Biochemist: The target is cytochrome c556 from Pseudomonadota, with this sequence: MKKLSLLLTSLALLNASYAYAGPIEDQIKYRQSAYSFIGWNTNKIKSQLDKPETFSKEDVIAAANAIAAAANSGLGALYGPGTDQGEGWHKTRLKPEFFQKPEEAKKVAIAFNLEANEFAKVAETGDPVQIKAKFGKLTQSCKACHDSFREKDPK

The starting design is a 65-residue minibinder: DLFPGDSVSPEMFAYIERLMNSGDKELQNRAFEIIQDGLEKVTDKADRIRLADLLLKLVDIMMKQ

Structural biologist: All structures here are computed rather than measured, as is every verdict on whether a change strengthens, weakens or maintains binding.

Biochemist: What does K25E, in the binder's second helix, do?

Structural biologist: It is predicted to be tolerated, with no real gain, so the starting design remains our baseline. Binder K25 forms a salt bridge with target D147 but lies near the target's positive K143 and K152. Glutamate reverses this, pairing with K143 while facing the negative D147. Attraction and repulsion probably offset each other either way.

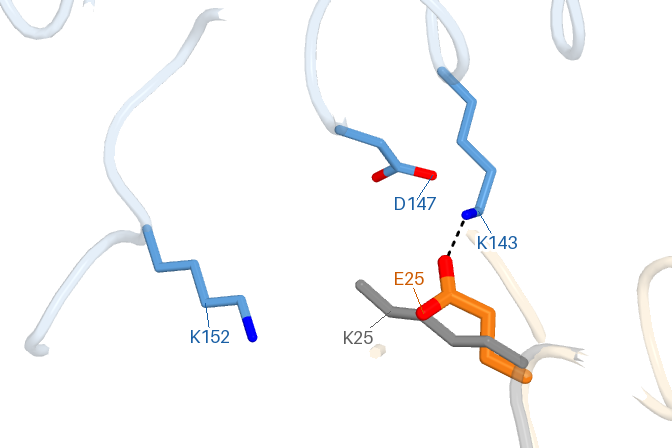
K25E is shown with the old side chain in gray, the new one in orange, and target K143, D147 and K152 in blue. Dashes in these pictures mark polar contacts in a single prediction; the description keeps to bonds found in a majority of the models.

Biochemist: And D60E, in the third helix?

Structural biologist: That replacement is expected to reduce affinity greatly. Binder D60 makes a salt bridge with target K46, close to target D50, whereas the glutamate variant has no reliable bound arrangement. The charge is unchanged, so the added length may misplace the carboxylate between an attractive neighbor and a repulsive one.

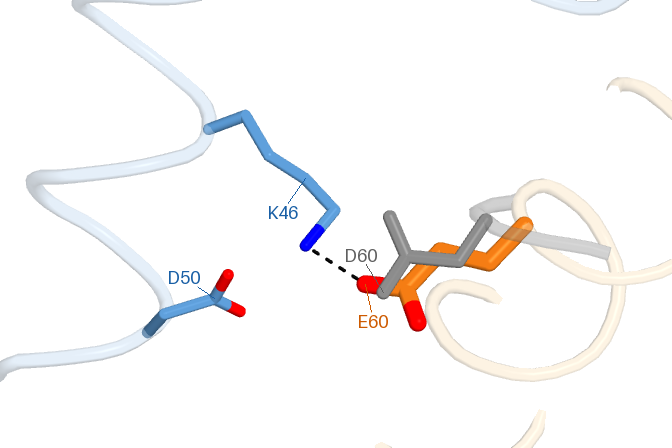
The binder's D60E replacement appears with target K46 and D50.

Biochemist: How does F32L, in the second helix, fare?

Structural biologist: By the model, this variant is far less likely to bind. The binder's F32 ring rests against target G136 and Q140, and with leucine the binder cannot be placed with confidence. Glycine leaves the target's backbone exposed, and a flat ring may cover it better than a branched side chain.

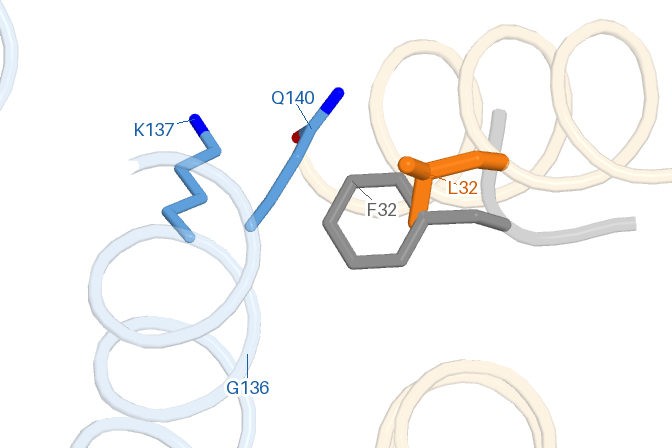
F32L is drawn beside target G136, K137 and Q140.

Biochemist: What about N29D, a turn earlier?

Structural biologist: Predicted binding is essentially unchanged, and the replacement is not kept. Binder N29 only grazes target Q140. Aspartate gains a salt bridge with target K143, and binder V59 picks up contact with target K46. The new ion pair may be worth little because water competes for both charges.

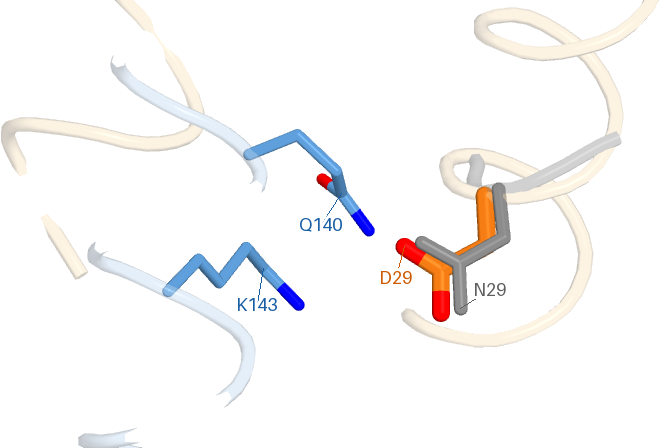
This view shows N29D with target Q140 and K143.

Biochemist: Suppose N29Q is combined with A52R in the third helix?

Structural biologist: The pair is predicted to be severely damaging, and no dependable complex emerges. Binder N29 is peripheral, but A52 sits against target V129 and K132. Arginine there could crowd the site and repel the lysine, though the two replacements cannot be judged separately.

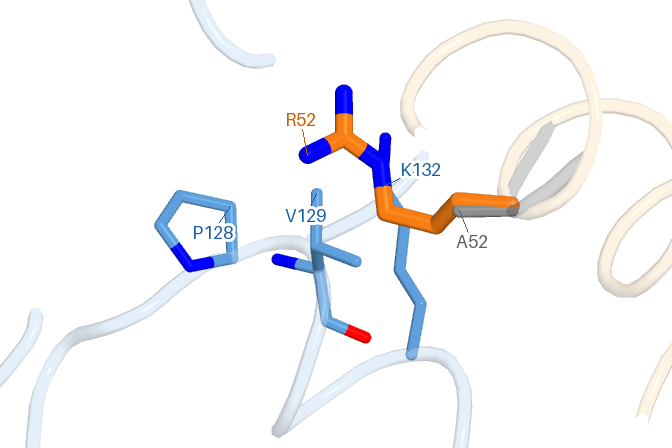
A52R is shown with target P128, V129 and K132, the variant being laid onto the earlier design's pose.

Biochemist: What happens with F32S and A52D together?

Structural biologist: Affinity is expected to fall sharply, and the binder's position becomes uncertain. Serine removes the ring that covers target G136 and Q140, while aspartate brings a charge next to the target's nonpolar V129. Either or both could be responsible.

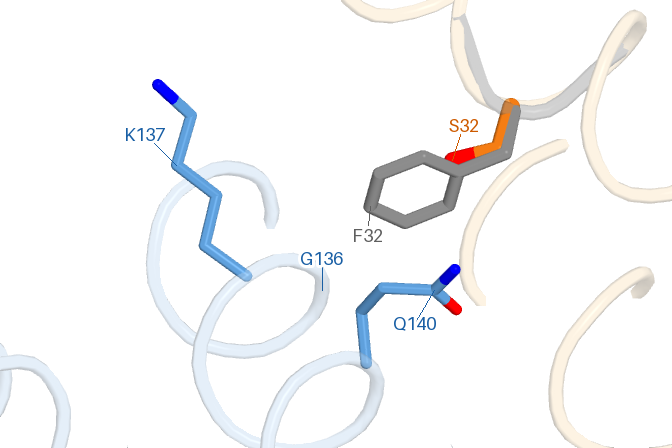
With the variant overlaid on the earlier design's pose, F32S appears beside target G136, K137 and Q140.

Biochemist: And D53E, in the third helix?

Structural biologist: It is predicted to be damaging, though less severely. Binder D53 forms a salt bridge with target K132, but glutamate hardly contacts that lysine. The shorter acid seems to hold its charge at a more suitable distance.

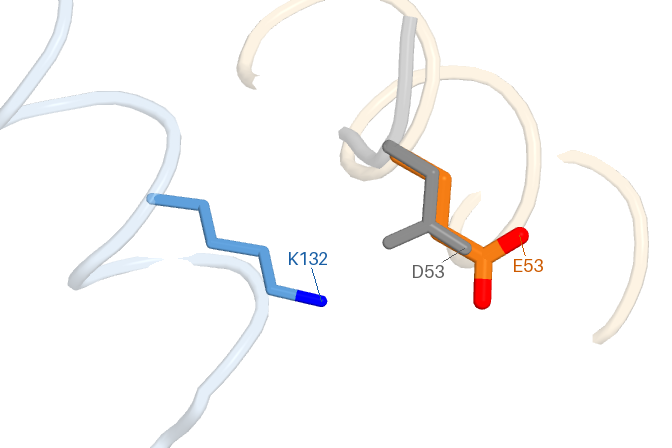
D53E is pictured with target K132.

Biochemist: What comes of L55W with L56I, along the same helix?

Structural biologist: The model makes this variant much less likely to bind and gives it no trustworthy placement. Binder L55 lies against target A133 and G136, while L56 nestles among target K46, L49, K132 and F135. Tryptophan may be too bulky, or isoleucine's branch near the backbone may fit poorly.

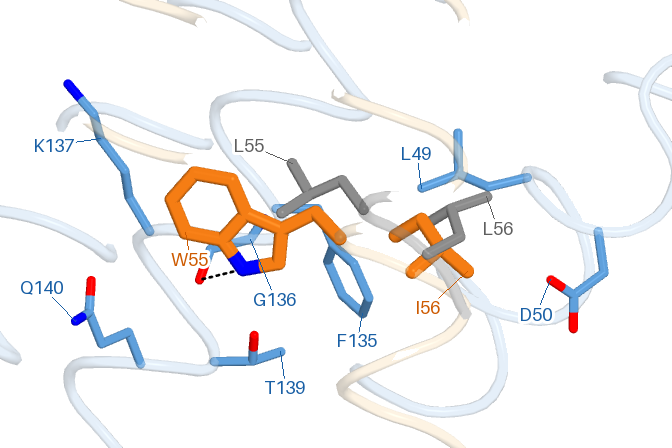
L55W and L56I are shown among target L49, D50, F135, G136, K137, T139 and Q140.

Biochemist: How about L56F alone?

Structural biologist: A large loss of affinity is expected. Leucine fills a recess between two target helices, lined by L49, F135 and the hydrocarbon stems of K46 and K132. Phenylalanine is also hydrophobic yet yields no convincing complex, which suggests that size and shape matter here.

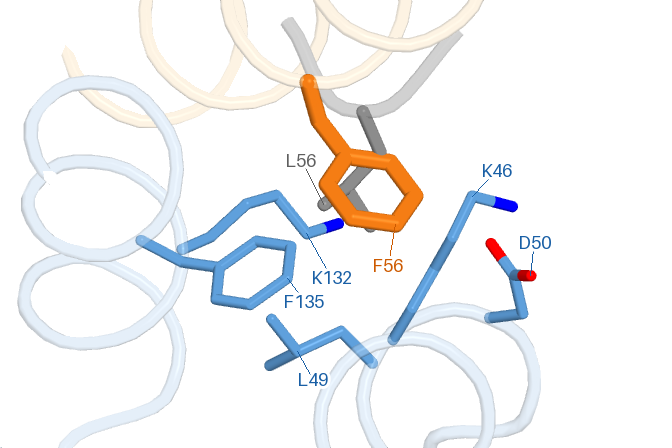
L56F appears with target K46, L49, D50, K132 and F135.

Biochemist: What does E40W do in the second helix?

Structural biologist: It is predicted to be highly damaging, leaving the bound geometry unresolved. Binder E40 only brushes target K137, so its contacts do not explain a loss this large.

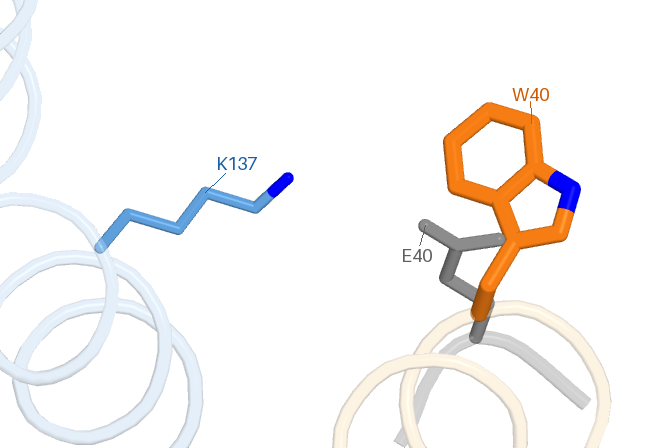
E40W is drawn next to target K137.

Biochemist: And Q36K, a turn before it?

Structural biologist: Binding becomes far less likely, by the model. Binder Q36 hydrogen-bonds to the backbone of target A133 and leans on target K137, whereas the lysine variant finds no well-defined position. Lysine may fail to reproduce that bond while putting like charges together.

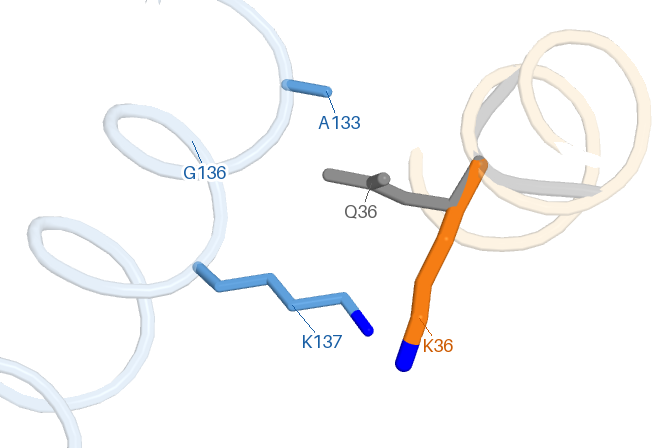
Q36K is shown near target A133, G136 and K137, with the variant superimposed on the earlier design's pose.

Biochemist: What is the outcome for L39H, also in that helix?

Structural biologist: It is expected to reduce affinity steeply. Binder L39 makes a nonpolar contact with target A133, and with histidine the docking is unreliable. A rigid, polar ring plausibly suits that small hydrophobic surface poorly.

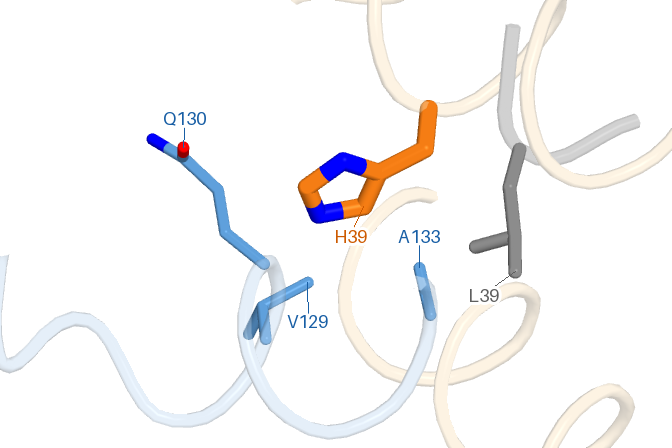
This close-up shows L39H with target V129, Q130 and A133.

Biochemist: How does F32H fare?

Structural biologist: It is predicted to be advantageous, and this variant becomes the baseline. Phenylalanine simply rests on target G136 and Q140. Histidine keeps the Q140 contact, reaches target K137 and hydrogen-bonds to the G136 backbone. It probably helps by retaining a flat ring while offering the exposed backbone a polar partner.

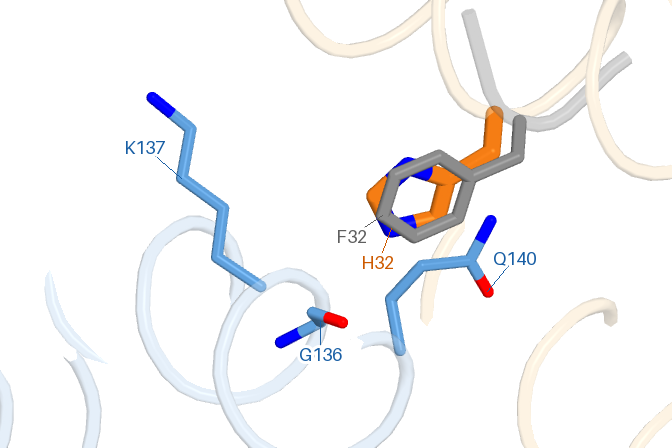
F32H is pictured beside target G136, K137 and Q140.

Biochemist: From that baseline, what about H32K with L56F?

Structural biologist: This variant is much less likely to bind, by the model, and is set aside. It has no credible bound structure. Lysine removes the ring bonded to target G136, and phenylalanine replaces the leucine lying against target K46, L49 and K132. L56F alone is very damaging in the earlier prediction, so the lysine's share is unclear.

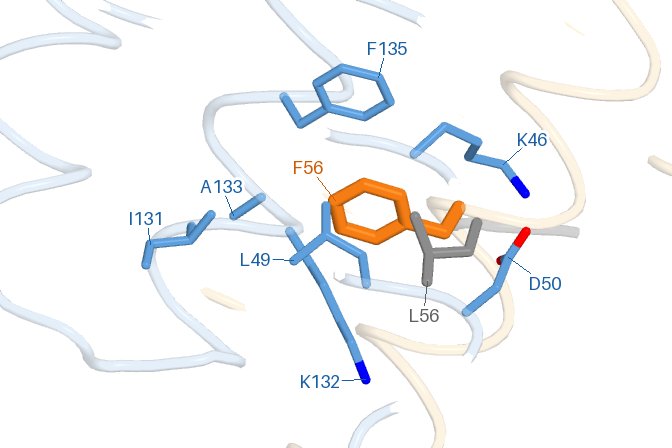
L56F appears with target K46, L49, D50, I131, K132, A133 and F135, the variant being laid onto the earlier design's pose.

Biochemist: And M62E, near the end of the third helix?

Structural biologist: The replacement is expected to enhance affinity, and it joins F32H in the baseline. Like methionine, glutamate lies against target K143, but it also hydrogen-bonds to target Q140. Elsewhere, binder H32 trades its contact with target K137 for a hydrogen bond to Q140, binder E40 forms a salt bridge with K137, and binder V59 meets target K46. An acid plausibly suits this polar, positive patch, though the benefit may be spread across these adjustments.

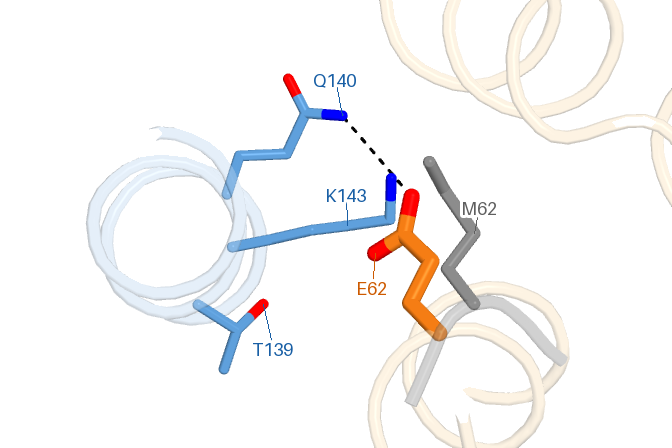
M62E is shown with target T139, Q140 and K143.

Biochemist: What do L39V and V59I do together, one on each of those helices?

Structural biologist: The model rates this variant more likely to bind, so both are carried forward. Binder V39 gives up leucine's firm contact with target A133 and only skims V129, Q130 and A133. Binder I59 keeps valine's contacts with target K46, F135 and T139 and adds G136. Binder Q36 also settles against A133, while the salt bridge from binder E40 to target K137 disappears. Fuller packing at position 59 is a plausible cause, but neither replacement is tested alone.

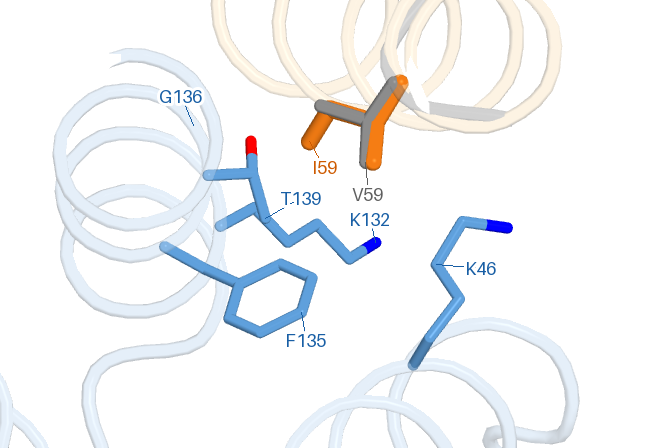
V59I is drawn among target K46, K132, F135, G136 and T139.

Biochemist: What happens with I59L?

Structural biologist: It is predicted to be strongly damaging, so isoleucine stays. Leucine still touches target F135 and T139 but loses K46 and G136. Binder L55 now contacts G136, while binder H32 loses its hydrogen bond to target Q140 and binder K25 is no longer close to target K143. Valine and isoleucine both branch next to the backbone, and that shape may be what this site prefers.

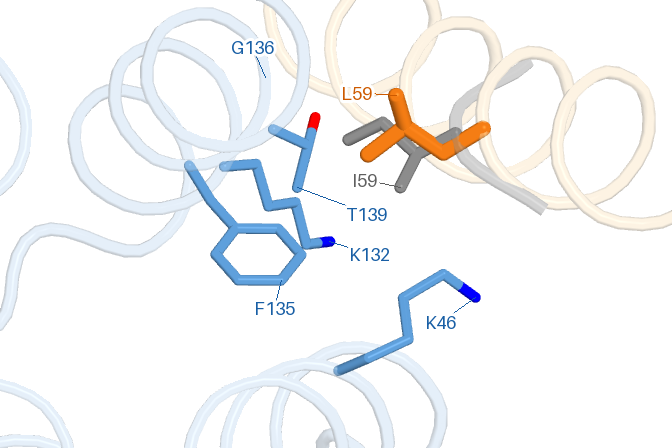
I59L appears beside target K46, K132, F135, G136 and T139.

Biochemist: Where does that leave the design?

Structural biologist: The best overall carries F32H, L39V, V59I and M62E. By the model, it is far more likely to bind than the starting design, and its interface is predicted with confidence. Its sequence is: DLFPGDSVSPEMFAYIERLMNSGDKELQNRAHEIIQDGVEKVTDKADRIRLADLLLKLIDIEMKQ

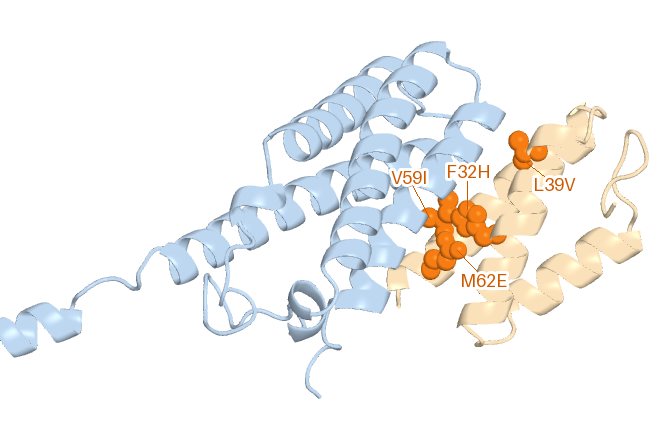
The whole final complex shows the target in pale blue and the binder in pale orange, with side chains that differ from the start as orange spheres.

Biochemist: So what does this target want from a binder?

Structural biologist: The predictions favor closely fitted nonpolar side chains along the binder's third helix: a small A52 against target V129 and K132, L55 on target A133, L56 among target K46, L49 and K132, and a beta-branched residue at 59 over target F135 and T139. On the second helix, they favor polar groups that reach the target's backbone, with the H32 ring bonding to G136 and the Q36 amide to A133.

Around that core, they favor acids beside the target's lysines: short aspartates at binder 53 and 60 for K132 and K46, and glutamate at 62 against K143, although its hydrogen bond to target Q140 is absent from the final model. Binder positions 25 and 29 accept an acid, but a new salt bridge there brings no predicted gain.

The predictions argue against lengthening either aspartate, removing the ring at binder position 32, or introducing lysine at 36, histidine at 39, tryptophan at 40, phenylalanine at 56 or leucine at 59. Even a replacement that preserves charge or hydrophobicity can be expected to cost affinity when its length or branching does not fit the site.